A lone phenylalanine is the only aromatic side chain at this site on 2-iminobutanoate/2-iminopropanoate deaminase from Atribacterota. It sits on a helix rich in glutamate, lysine and threonine, flanked by loops. The binder is a 92-residue helical miniprotein.

Target: MDSIQVVVAGPKNVPYSGALYAGDFIYVSGQVPLDESKQVVGEDIETQTTFVLEKIETLLAKAGANLNHIVKTTVFLTDMKNFSKMNEAYGKKFKDIYPCRSCIEVGQLPAPVLIEIEAIAYFPKK

Starting binder: SEEEEELREIFRRLMRLLRELLRELERAGNKELAKRVKYLMRELEEQEEELEEFENREDEEALRAFYQVIMKLARRILREFEEEQEEEEEEQ

In silico complex, binder last:
């Protein structure tokens, strides 16, 4: 049996997966606040952060996991002035243990959005 | 099986609730919350298309947990909508 399982396939003709299950971990590709029509959801950082974390939660749920299983996130911002408001929206999504995190400002994201978040979750199989 | 039929009924009820929420949001002109509901509806549809891949107990448990997450997120969107409506009424 293959020890790496695709939880969510990537877009057609691009070289990445949406989410992979490997060993005890789920790896979630960076999510941006775009809907299925590639339209940005939210004009402000709070709404975009909320939606990105909702997307990650749905991807994790396909493997039976949830946000509390996340042990690491990486947050990419286009403008570090948004750090405090991002933190407020982000913090509301976690209750008991906050993930380890890096947060960096980048020159550009692959869409006209304010934020992208990738995640790693610890979810051993029973 | 009985468990497959139960899961299909949960799917149908959840999709019905999402459709009604979407209609209310569109009627109110709330495009951003509507986009979030449409995203949930699409995720739900994709998992229904993959139902045949869930043929054992572990798959059924994962699907139930997935539906619970979708319901939780839908309720959050509804709460946000209701809060926005209350703020508008207080300002008038």
């Amino acid at each position: 049996m293959d020890s790496i399982q695709v939880v969510v396939a990537g877009p057609k003709n691009v070289p990445y997966s949406g989410a992979l299950y490997a060993g005890d971990f789920i790896y979630v590709s960076g999510q941006v606040p775009l809907d299925e029509s590639k339209q940005v959801v939210g004009e402000d950082i709070e709404t975009q952060t909320t939606f990105v974390l909702e997307k990650i939660e749905t991807l994790l749920a396909k493997a039976g996991a949830n946000l509390n299983h996340i042990v690491k996130t990486t947050v990419f911002l286009t403008d570090m002035k948004n750090f405090s408001k991002m933190n407020e929206a982000y913090g509301k999504k976690f209750k008991d243990i906050y993930p380890c995190r890096s947060c960096i400002e980048v020159g550009q994201l692959p869409a006209p959005v304010l934020i992208e978040i990738e995640a790693i979750a610890y979810f051993p199989k029973k | 099986s009985e468990e497959e039929e139960e899961l299909r009924e949960i799917f149908r009820r959840l999709m019905r609730l999402l459709r009604e929420l979407l209609r209310e949001l569109e009627r109110a002109g709330n495009k951003e919350l509507a986009k979030r509901v449409k995203y949930l509806m699409r995720e739900l549809e994709e998992q229904e298309e993959e139902l045949e891949e869930f043929e054992n107990r572990e798959d059924e448990e994962a699907l139930r947990a997935f539906y619970q997450v979708i319901m939780k997120l839908a309720r959050r969107i509804l709460r946000e909508f209701e809060e926005e409506q209350e703020e508008e009424e207080e300002e008038q």

Nothing here is measured: the structures are predicted, and each substitution's effect is inferred from how a model rates the interface.

The binder's second helix runs from the target's loop around V41, past that phenylalanine, F51, to K62. Its third helix lies along target E54, E57 and A61. The starting design is the first lead.

### Design 1: V69F

Binder V69, on the third helix, packs against target E57 and A61. With phenylalanine there, predicted affinity is lower. The ring also reaches target T58 and neighbors make new contacts, but binder Y39 loses its hydrogen bond to T58, and R76 replaces K72 as the partner of target E57. The bulk probably disturbs the fit.

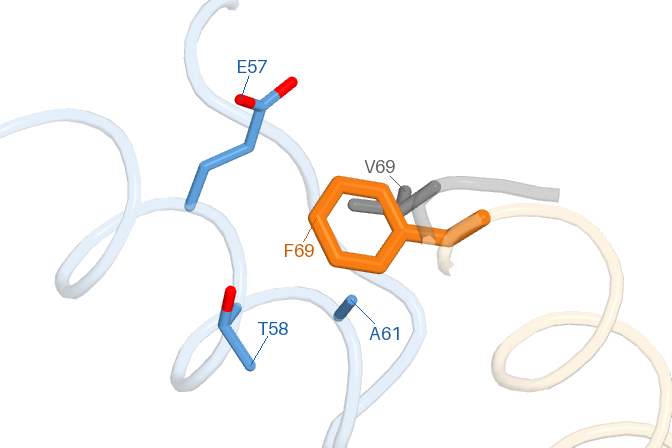
V69F beside target E57, T58 and A61, with the old side chain gray, the new one orange and target residues blue. Only one of the repeated predictions is pictured each time, with dashes for its possible hydrogen bonds; the description keeps to bonds found in a majority of the models.

### Design 2: E43P

On the second helix, binder E43 forms a salt bridge with target K62. The proline design ranks worse. P43 makes no stable contact, and binder Y39's hydrogen bond and Q47's packing on K62 disappear too. Besides removing the charge, proline likely distorts the helix.

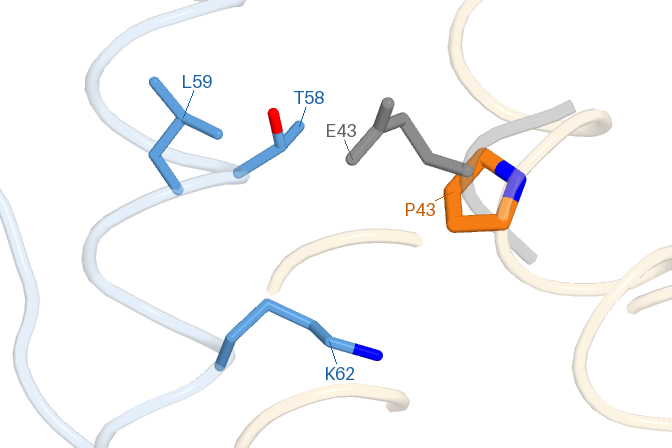
E43P with target T58, L59 and K62.

### Design 3: V69A

Alanine trims the binder valine that rests on target E57 and A61. Predicted affinity is essentially unchanged, so V69 stays. A69 only grazes A61, while binder R76 gains a salt bridge to E57. The position seems to tolerate shrinking better than growth.

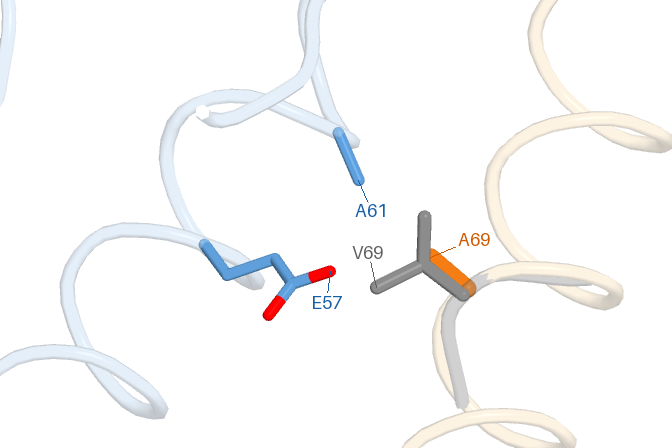
V69A near target E57 and A61.

### Design 4: E32Q, Y39R, R76Y

Binder E32 hydrogen-bonds to the backbone of target G42 and E43, Y39 lies across target F51, K55 and T58, and R76 sits near the like-charged target K93. Replacing all three brings a large predicted loss, and the model cannot place the binder reliably. Arginine beside target K55 is a plausible culprit, but no substitution is isolated.

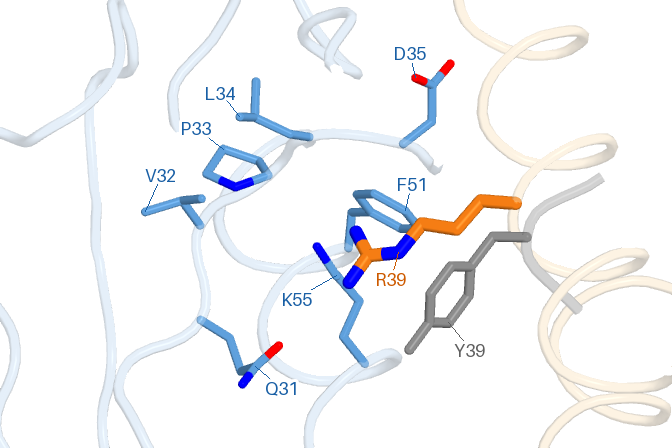
Y39R overlaid on the lead's pose, with target residues including D35, F51 and K55.

### Design 5: L40A

Binder L40, on the second helix, only brushes target T58. With alanine, the design is predicted to bind far worse, and its placement becomes uncertain. So slight a contact cannot explain that. The leucine may support the packing of the binder's own helices.

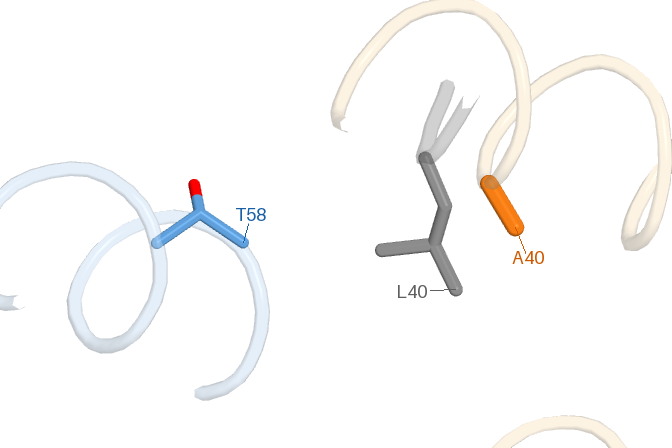
L40A overlaid on the lead's pose, near target T58.

### Design 6: V69T

Threonine keeps the shape of binder V69, against target E57 and A61, but swaps a methyl for a hydroxyl. The result is a predicted gain, and this becomes the current lead. T69 touches the same residues, and binder K35 stops packing on target D35, so the contacts offer no clear explanation. A compact polar group may suit the edge of E57.

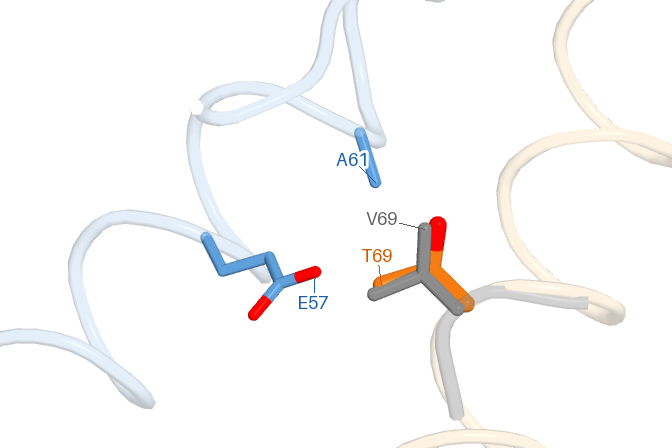
V69T against target E57 and A61.

### Design 7: A62I

Binder A62, on the third helix, hardly reaches target A61. Isoleucine ranks better and joins T69 in the current lead. It packs on target A63 and G64, where the helix gives way to a loop, probably covering surface that alanine is too short to reach.

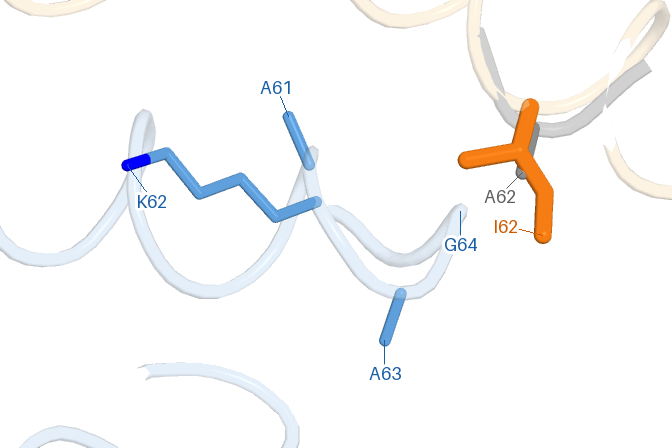
A62I with target A61, K62, A63 and G64.

### Design 8: Y39F, R42M, F66M

Binder Y39 spans target F51, K55 and T58, hydrogen-bonding to T58. Binder R42 pairs with target E36, and F66 covers target A61 and K62. With these substitutions, predicted affinity is lower, and none is kept. The new side chains still pack, but the hydrogen bond and salt bridge are gone, as is binder R76's bridge to target E57. Lost polar contacts may contribute, though this design cannot separate the causes.

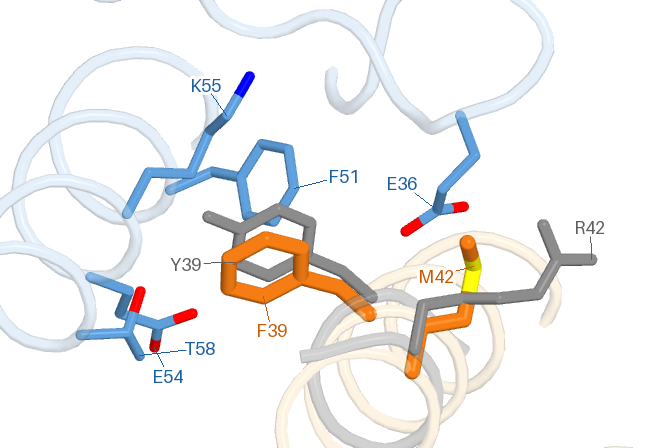
Y39F and R42M with target E36, F51, E54, K55 and T58.

### Design 9: L25I, K35L, L51I

Binder K35 packs on target V41 and hydrogen-bonds to the V40 backbone, while binder L25 and L51 make no lasting target contact. The triple substitution ranks about level with the current lead, which stays. L35 keeps the V41 packing and both isoleucines remain off the interface, suggesting the hydrogen bond is dispensable.

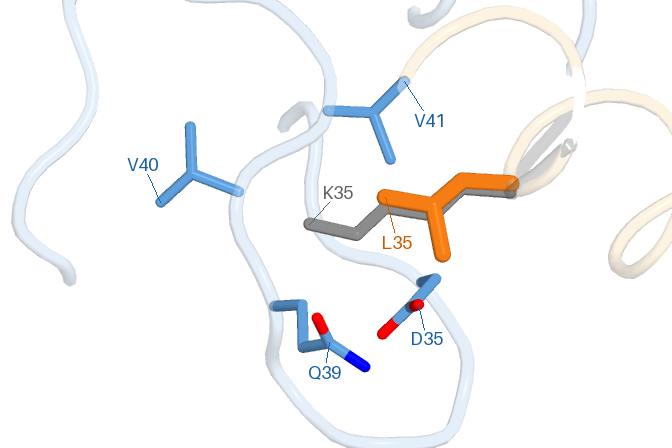
K35L beside target D35, Q39, V40 and V41.

### Design 10: Y39F

This removes only the hydroxyl that links binder Y39 to target T58. Predicted affinity holds steady, and the lead is unchanged. F39 still covers target F51, K55 and T58, so the ring appears to do the work. That points to R42M, F66M or the combination for the loss in design 8.

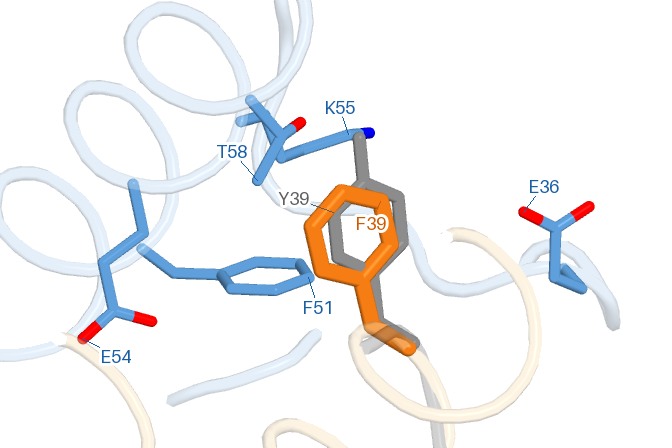
Y39F among target E36, F51, E54, K55 and T58.

### Design 11: K35L, Y39F, L73I

Two familiar substitutions, facing target V41 and F51, accompany one at binder L73, which lightly touches target E54, E57 and T58. This design is predicted to bind better, and all three enter the current lead. L35 and F39 keep their packing and I73 settles against E54 and E57, although binder E46 loses its salt bridge to target K62. The closer fit of I73 may help, but it is never tested alone.

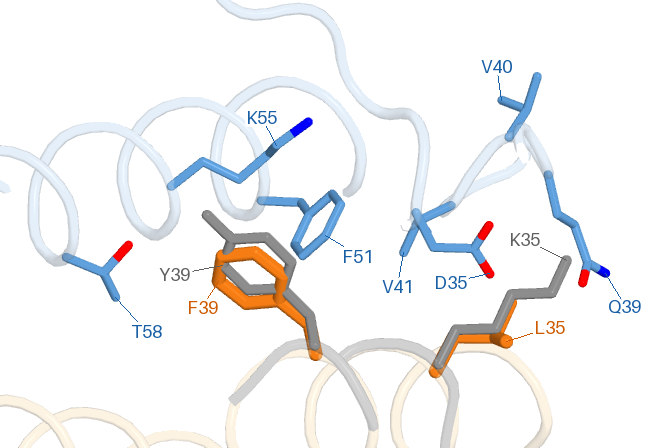
Y39F and K35L with target residues including V40, V41, F51, K55 and T58.

### Design 12: I62V

Valine shortens binder I62, which rests on target A63 and G64. The ranking barely moves, and isoleucine stays. V62 keeps those contacts and also touches target K62, so either branched side chain seems long enough.

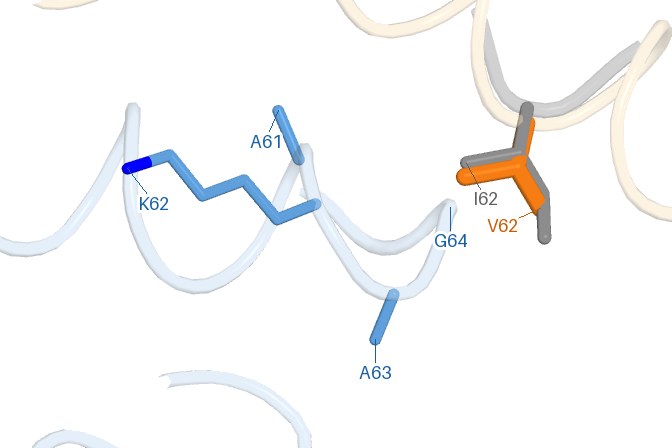
I62V with target A61, K62, A63 and G64.

### Design 13: F66S

Binder F66 packs over target A61 and K62. Serine gives a predicted loss. It scarcely touches either residue, and binder I62 slips off target G64. Binder E46 regains its bridge to K62, but that apparently cannot replace the ring's nonpolar cover.

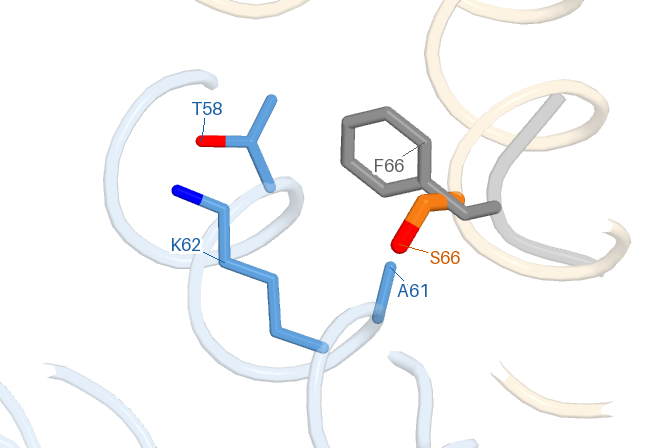
F66S near target T58, A61 and K62.

### Design 14: R42K, E43Y, I62V

In the current lead, binder R42 just reaches target E36, binder E43 bonds to target T58 and K62, and I62 covers target A63 and G64. Changing all three leaves predicted affinity far lower. K42 packs on E36 and V62 keeps its contacts. Y43 lies against target T58, L59 and K62 without the polar bonds, while binder F39 leaves T58 and Q47 leaves K62. Since I62V alone is neutral, E43Y is the likeliest cause, though R42K may contribute.

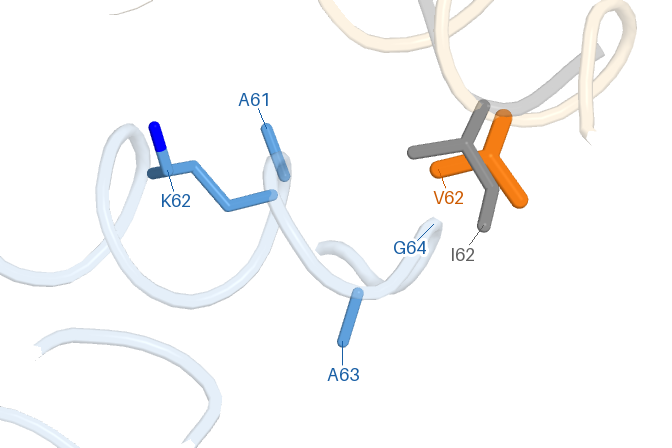
I62V beside target A61, K62, A63 and G64.

### Design 15: E32Q, L40V, E43R

These substitutions affect binder E32 at the target's G42 loop, L40 near target T58, and binder E43 with its bridge to target K62. The design ranks far worse, with no dependable binding pose. Arginine would put a positive charge beside K62, and valine shrinks a leucine already sensitive to trimming, but their effects cannot be separated.

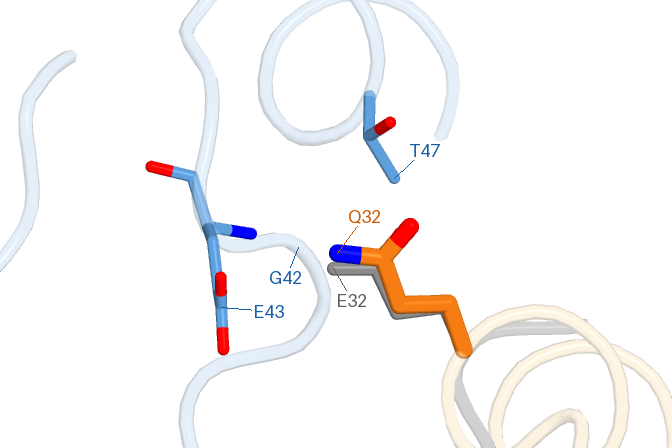
E32Q overlaid on the lead's pose, with target G42, E43 and T47.

### Design 16: E32K, F39N, Q47R

Binder E32 hydrogen-bonds to the backbone of target E43, F39 spans target F51, K55 and T58, and Q47 packs on target K62. The substituted design is predicted to bind worse and is dropped. K32 shifts to target T47, N39 touches only F51, and R47 still packs on K62, now like charge against like. Any of these could contribute.

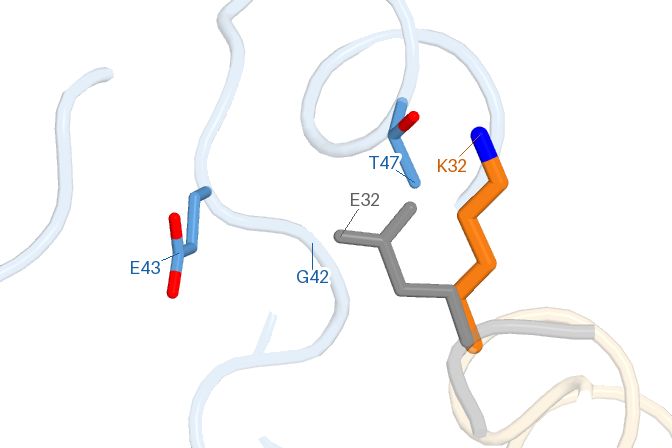
E32K near target G42, E43 and T47.

### What the target wants

The best overall is design 11, carrying K35L, Y39F, A62I, V69T and L73I. It ranks far better than the start, with a confidently predicted interface.

Final binder: SEEEEELREIFRRLMRLLRELLRELERAGNKELALRVKFLMRELEEQEEELEEFENREDEEILRAFYQTIMKIARRILREFEEEQEEEEEEQ

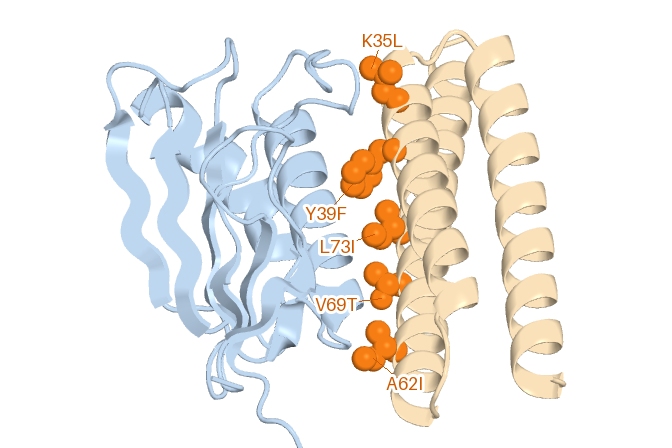
The final complex, with the target pale blue, the binder pale orange and side chains that differ from the start as orange spheres.

The predictions favor aromatic rings at binder 39, across target F51, K55 and T58, and at binder 66, over target A61 and K62. They favor isoleucine or valine at binder 62, compact threonine at 69 and leucine at 40. Binder L35 on target V41 and I73 on target E54 and E57 are supported only in combination.

Around that packing, the best model keeps binder E43 paired with target K62 and binder E32 on the G42 loop backbone; every design replacing either ranks worse, though mostly alongside other changes. Binder R36, never varied, bridges to target E54, and R76 bridges to E57. The predictions argue against bulk at binder 69, proline at 43 and small residues at 40 or 66, and more tentatively against positive charge facing target K55 or K62.